Student: The target is a tail fiber assembly protein from Enterobacteriaceae, and the binder is an antibody Fv.

Target: VLITQPGDYPADTTTKQPATPWDTWNGEAWVTDTERQRAAELEVARQQRQQRVKQAMASVDLINLKLRAGRSLKPEETAKLNAVLDYIDELNALDISTAPEISWPEAPLALAG

Starting design: VH: EVQLQQSGAELVRPGALVKLSCKASGFSVFSSIIHWVKQRPEQGLELIGWILPLFGLTIYDPKFQDKASITADTSSNTAYLQLSSLTSEDTAVYYCARERLAYLKYWGQGTTLTVSS VL: DIKMTQSPSSMSASLGESVTITCKASRDIDDMLSWYQQKPWKSPKTLIYYADNLLDGVPSRFSGSGSGQDYSLTISSLESDDTATYYCLQSSGIISTFGSGTKLELK

How does this design sit on the target?

Tutor: The structures are computed, and each replacement's effect is inferred from those predictions, not measured. Numbering is sequential along each chain, not by an antibody scheme.

In CDR-H2, heavy-chain F55 nestles among target V60, N64, L67 and L81, with a backbone hydrogen bond to R68. Around it, heavy-chain I33, W50, L52, L54 and L57 cover a largely hydrophobic helical surface. In CDR-H3, heavy-chain R98 and R100 form salt bridges with target D89 and D86, respectively. Light-chain D30, M32 and I94 lie along the target's stretch from L67 to T78.

Student: What happens in the first trial, with heavy-chain F55->T and R100->V?

Tutor: The pair is predicted to diminish binding greatly. No reliable pose emerges, so the new contacts are unknown. Threonine probably cannot fill the ring's space, and valine cannot form a salt bridge with target D86, but either loss could be responsible.

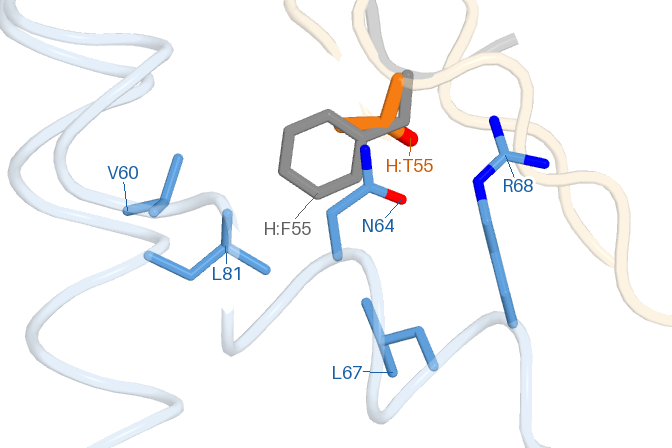
Heavy-chain F55->T is overlaid on the earlier pose, with the old side chain gray, the new one orange, and target V60, N64, L67, R68 and L81 blue. Here and below, any dashes link polar atoms that lie close in one sampled model; only those that persist from model to model count as bonds in the text.

Student: What about heavy-chain S28->G, F30->L and A102->G?

Tutor: These are predicted to be beneficial, and all enter the working design. Heavy-chain G28 makes a backbone hydrogen bond to target D89, which serine only grazed, perhaps because glycine frees the backbone. L30 brushes target N92, where phenylalanine had no stable contact. G102 gives up a faint touch on target N82, which now hydrogen-bonds to heavy-chain R100. The credit belongs to the set.

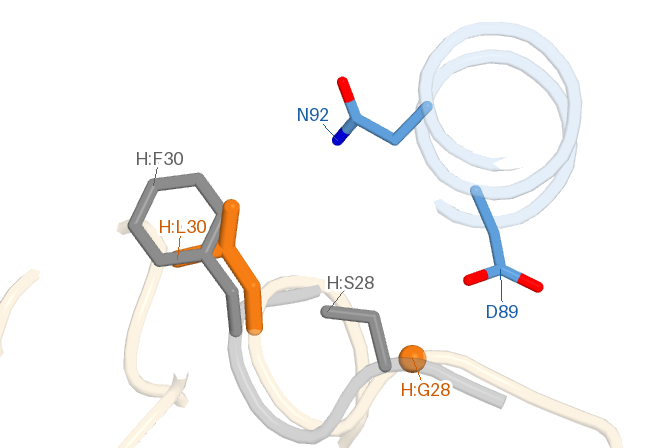
Heavy-chain S28->G and F30->L appear with target D89 and N92.

Student: And heavy-chain F55->V, L57->G and R98->K?

Tutor: This trial is computed to be highly unfavorable, and it yields no dependable pose. Heavy-chain R98 only skims target D86 in the working design, so the likelier cause is shrinking F55 and L57, which both cover target L67.

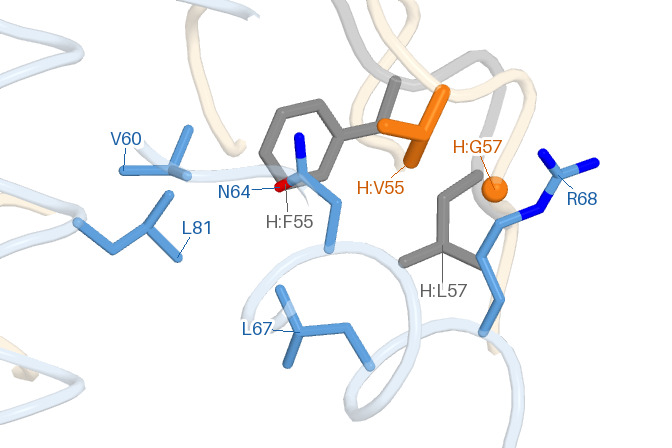
Heavy-chain F55->V and L57->G are shown with target V60, N64, L67, R68 and L81.

Student: How do heavy-chain S31->A and L101->E fare?

Tutor: They are predicted to boost binding and are carried forward. Heavy-chain A31 keeps serine's packing against target L85 and I88 and adds D89; a methyl group plausibly suits that mostly nonpolar patch better than a hydroxyl. E101 loses leucine's packing and backbone hydrogen bond at target N82, and heavy-chain R100 loses its bond there too. The contacts point toward alanine, but its effect is not isolated.

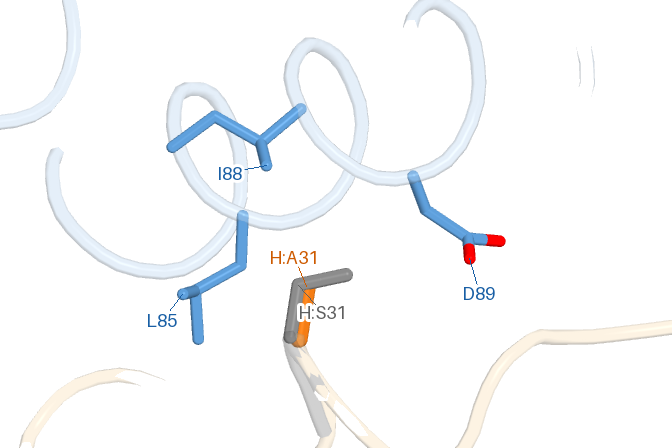
Heavy-chain S31->A is drawn beside target L85, I88 and D89.

Student: What comes of heavy-chain L30->Q and L57->F with light-chain G93->T?

Tutor: The combination is predicted to be deleterious, so it is dropped. Heavy-chain Q30 gains a hydrogen bond to target N92, F57 rests on target L67 and R68 as leucine did, and light-chain T93 grazes target S72 as glycine did. These contacts do not explain the decline.

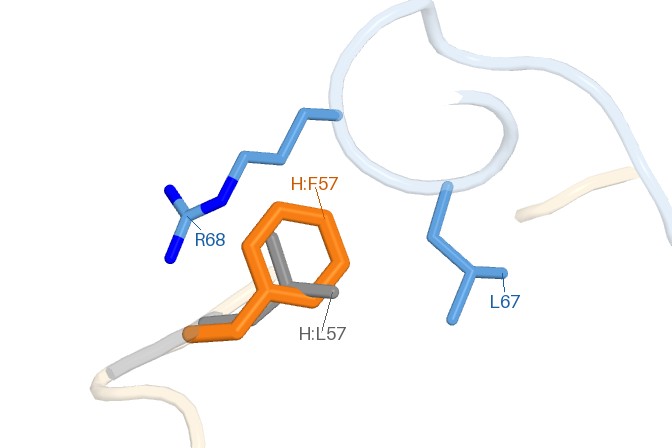
Heavy-chain L57->F appears with target L67 and R68.

Student: What about heavy-chain F27->G and G56->Y?

Tutor: Binding is predicted to diminish sharply. Heavy-chain Y56 gains a backbone hydrogen bond to target R68, and heavy-chain R98 and R100 gain salt bridges to target D89. However, D89 loses its bond to heavy-chain G28 and its slight contact with position 27. Removing the F27 ring may unsettle CDR-H1, though the tyrosine could also be at fault.

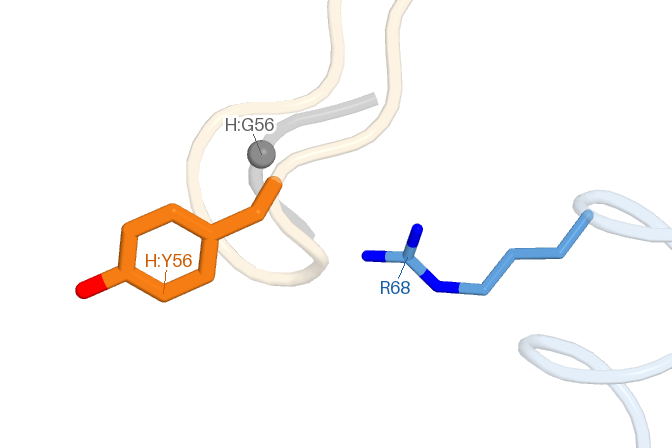
Heavy-chain G56->Y is shown with target R68.

Student: And light-chain S92->Y with I94->V?

Tutor: This trial is predicted to be neutral, leaving the working design unchanged. Light-chain Y92 keeps the backbone hydrogen bond to target S72 and adds packing there, while the shorter V94 holds target G70 but loses L67. The gain and loss may cancel, or both may matter little.

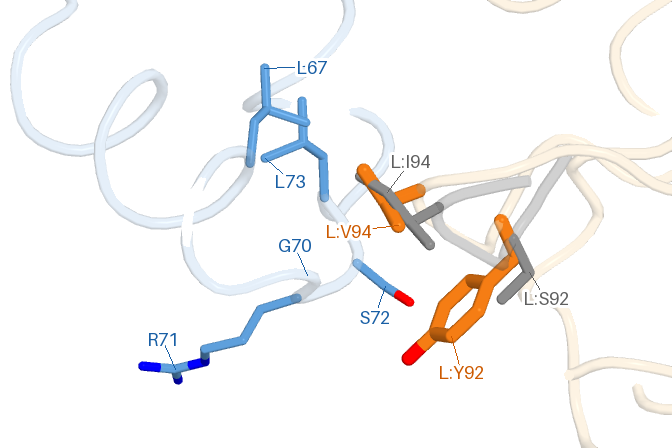
Light-chain S92->Y and I94->V appear with target L67, G70, R71, S72 and L73.

Student: What do heavy-chain G56->E, R100->H and E101->Y do?

Tutor: Together they are computed to be favorable, and they join the working design. Where glutamate hardly reached the target, heavy-chain Y101 lies against A79 and N82, makes a backbone hydrogen bond to N82, and bonds to the backbone of A83. Tyrosine seems suited to this helix, offering both a broad ring and a hydroxyl. Heavy-chain H100 trades the salt bridge with target D86 for a hydrogen bond and packing, while E56, like glycine, only brushes target R68. Their individual contributions remain unresolved.

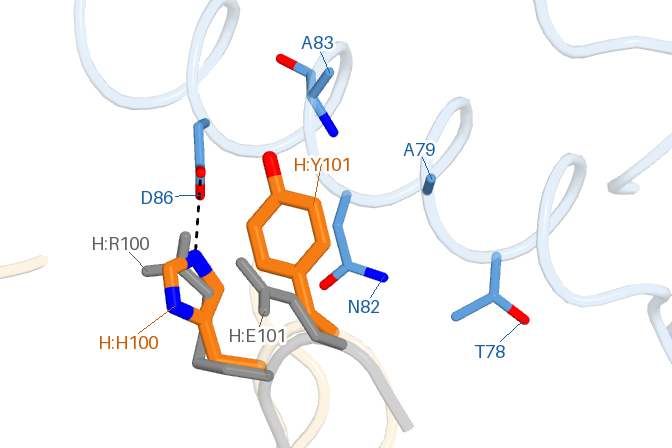
Heavy-chain E101->Y and R100->H are drawn with target T78, A79, N82, A83 and D86.

Student: How about heavy-chain L57->R and Y101->R with light-chain S92->P?

Tutor: That is predicted to be strongly deleterious. Heavy-chain R57 leaves target L67 and bonds to the backbone of R68 and A69. Heavy-chain R101 meets target M57 and D61, a different patch from tyrosine's, suggesting that the binder has moved. Light-chain P92 loses the bond to target S72. Elsewhere, heavy-chain A31 loses target L85, and F55 loses its L67 packing and R68 bond. The new polar contacts apparently cannot compensate.

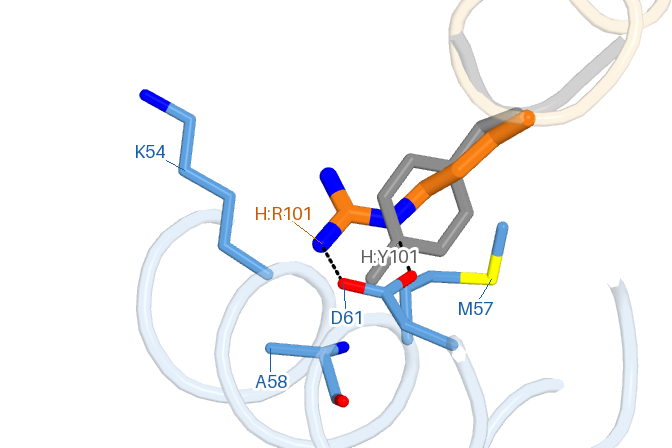
Heavy-chain Y101->R is shown with target K54, M57, A58 and D61, with the old binder overlaid on the new pose.

Student: What follows from heavy-chain E56->D, H100->E and Y101->L?

Tutor: They are predicted to diminish binding. Heavy-chain D56 gains a backbone hydrogen bond to target R68, but E100 loses histidine's hold on target D86, plausibly through charge repulsion. Heavy-chain L101 retains the contacts with target N82 but not those with A79 and A83.

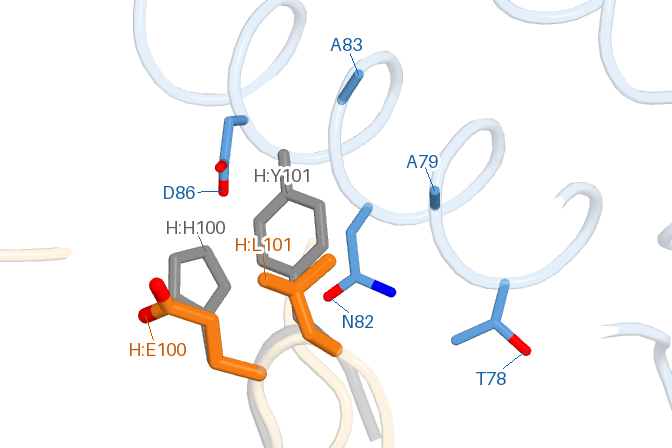
Heavy-chain Y101->L and H100->E appear with target T78, A79, N82, A83 and D86.

Student: And if heavy-chain E56->D and Y101->L come with A31->S instead?

Tutor: The result is computed to be very unfavorable. The pose shifts, heavy-chain S31 keeps target I88 but loses L85 and D89, and L101 again holds only target N82. Heavy-chain H100 also stops packing against target D86. This fits a preference for A31 and Y101, without separating them from D56, which still just skims target R68.

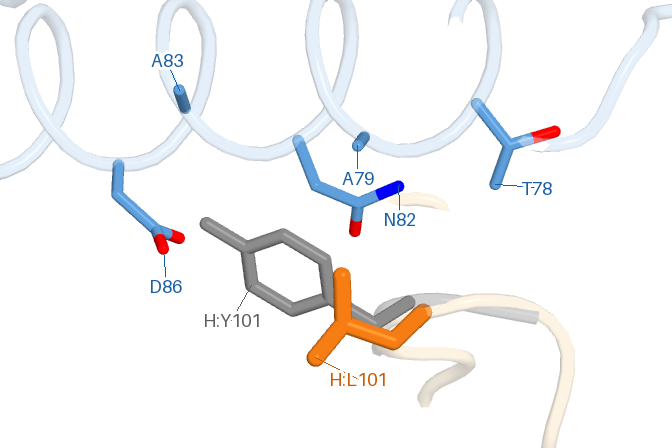
Heavy-chain Y101->L is drawn with target T78, A79, N82, A83 and D86.

Student: What about heavy-chain L52->V and F55->M with light-chain S92->G?

Tutor: These replacements are predicted to diminish binding substantially. Heavy-chain V52 still meets target L85, and light-chain G92 still bonds to target S72. Heavy-chain M55 keeps target N64, R68 and L81 but loses V60 and L67, and H100 loses its packing on target D86. A flexible hydrophobic chain may be a poor substitute for the flat ring.

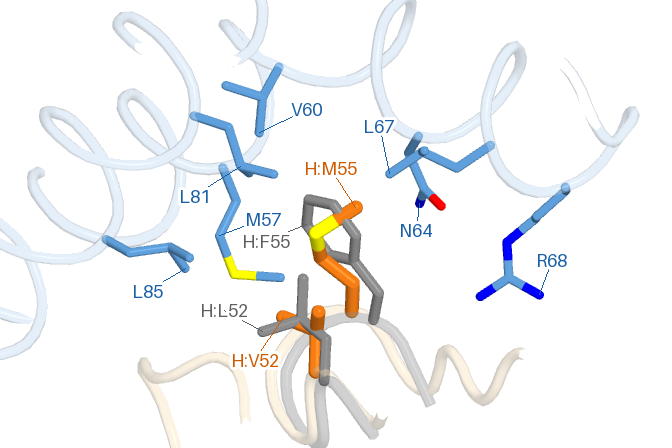
Heavy-chain F55->M and L52->V appear with target residues including V60, N64, L67, L81 and L85.

Student: How do heavy-chain L57->F and R98->N turn out?

Tutor: The pair is computed to be unfavorable. Heavy-chain F57 keeps leucine's partners, and N98 loses a marginal contact with target D86. That aspartate gains a hydrogen bond from heavy-chain Y101 but loses packing from H100. Both trials containing F57 decline, hinting that leucine fits better, though neither tests it alone.

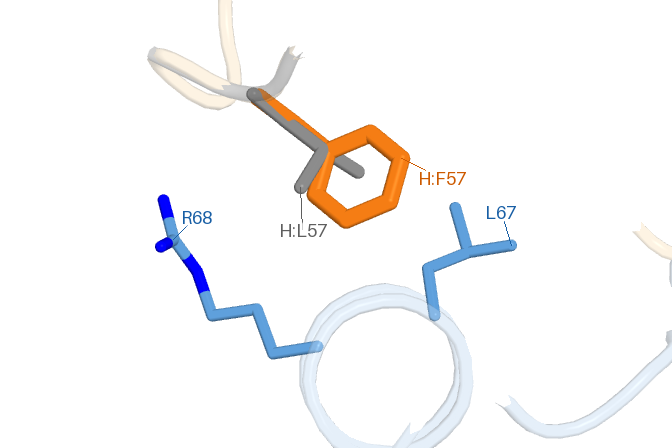
Heavy-chain L57->F is shown beside target L67 and R68.

Student: And heavy-chain F55->T with light-chain D30->N?

Tutor: This is predicted to be severely deleterious, with no trustworthy pose to inspect. Light-chain D30 rests on target P75, and asparagine is similar in size, so suspicion falls mainly on losing heavy-chain F55, as in the first trial.

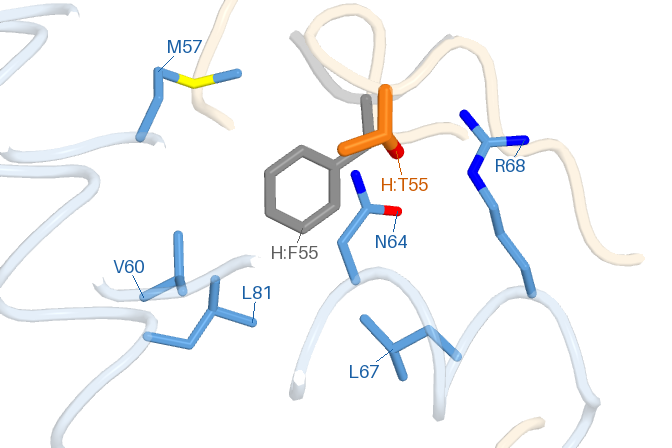
Heavy-chain F55->T is overlaid on the earlier pose, with target M57, V60, N64, L67, R68 and L81.

Student: What happens with heavy-chain L57->G, E99->K and Y101->G?

Tutor: The set is computed to be strongly unfavorable, and the binder cannot be placed with confidence. The glycines remove side chains that cover target L67, R68, A79 and N82, and may loosen their loops. Heavy-chain E99 has no consistent target contact, but reversing its charge could matter indirectly.

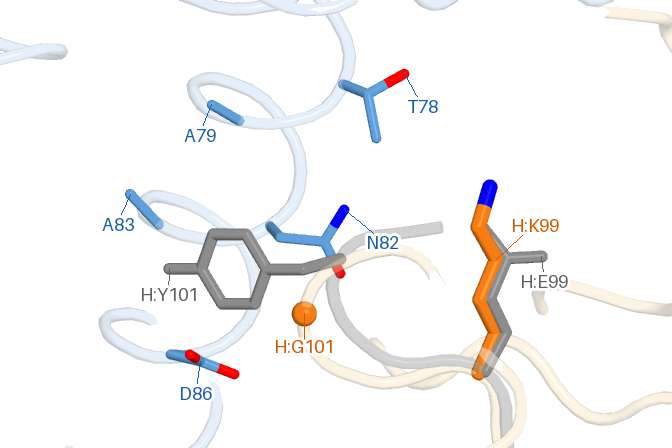
Heavy-chain Y101->G and E99->K are overlaid on the earlier pose, with target T78, A79, N82, A83 and D86.

Student: Which design is best overall?

Tutor: The working design from the eighth trial, which has a confidently modelled interface. It carries heavy-chain S28->G, F30->L, S31->A, G56->E, R100->H, L101->Y and A102->G, together predicted to boost binding greatly over the start. The light chain is unchanged.

Final design: VH: EVQLQQSGAELVRPGALVKLSCKASGFGVLASIIHWVKQRPEQGLELIGWILPLFELTIYDPKFQDKASITADTSSNTAYLQLSSLTSEDTAVYYCAREHYGYLKYWGQGTTLTVSS VL: DIKMTQSPSSMSASLGESVTITCKASRDIDDMLSWYQQKPWKSPKTLIYYADNLLDGVPSRFSGSGSGQDYSLTISSLESDDTATYYCLQSSGIISTFGSGTKLELK

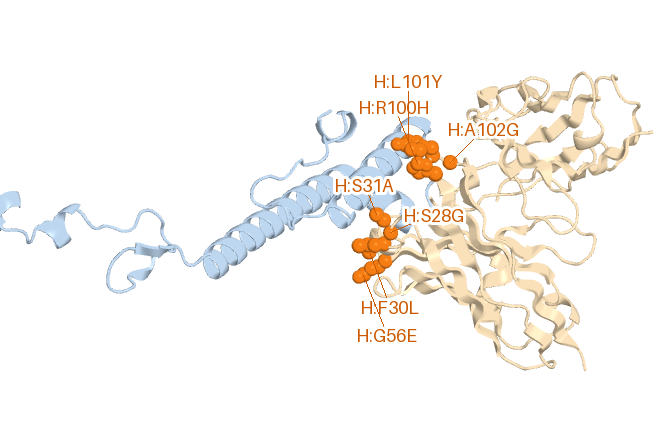
The final complex is shown with the target pale blue, the binder pale orange, and side chains that differ from the start as orange spheres.

Student: So what does this target want from a binder?

Tutor: The predictions favor hydrophobic cover for its helices, centered on the aromatic heavy-chain F55 among target V60, N64, L67 and L81. Heavy-chain W50 and L57 cover target L67, while I33, L52 and a small nonpolar A31 cover target L85. Beside that patch, they favor heavy-chain glycine at 28 bonding to target D89, histidine at 100 against target D86, and tyrosine at 101 spanning target A79, N82 and A83. Light-chain R27, D30, M32, S92 and I94 hold the target from L67 to P75, with some apparent tolerance at 92 and 94.

With the caution that the replacements all come in groups, the predictions argue against smaller or nonaromatic residues at heavy-chain 55, glycine, arginine or phenylalanine at 57, an acid at 100, and giving up tyrosine at 101. They also suggest that an extra hydrogen bond or salt bridge is a poor trade for established hydrophobic packing.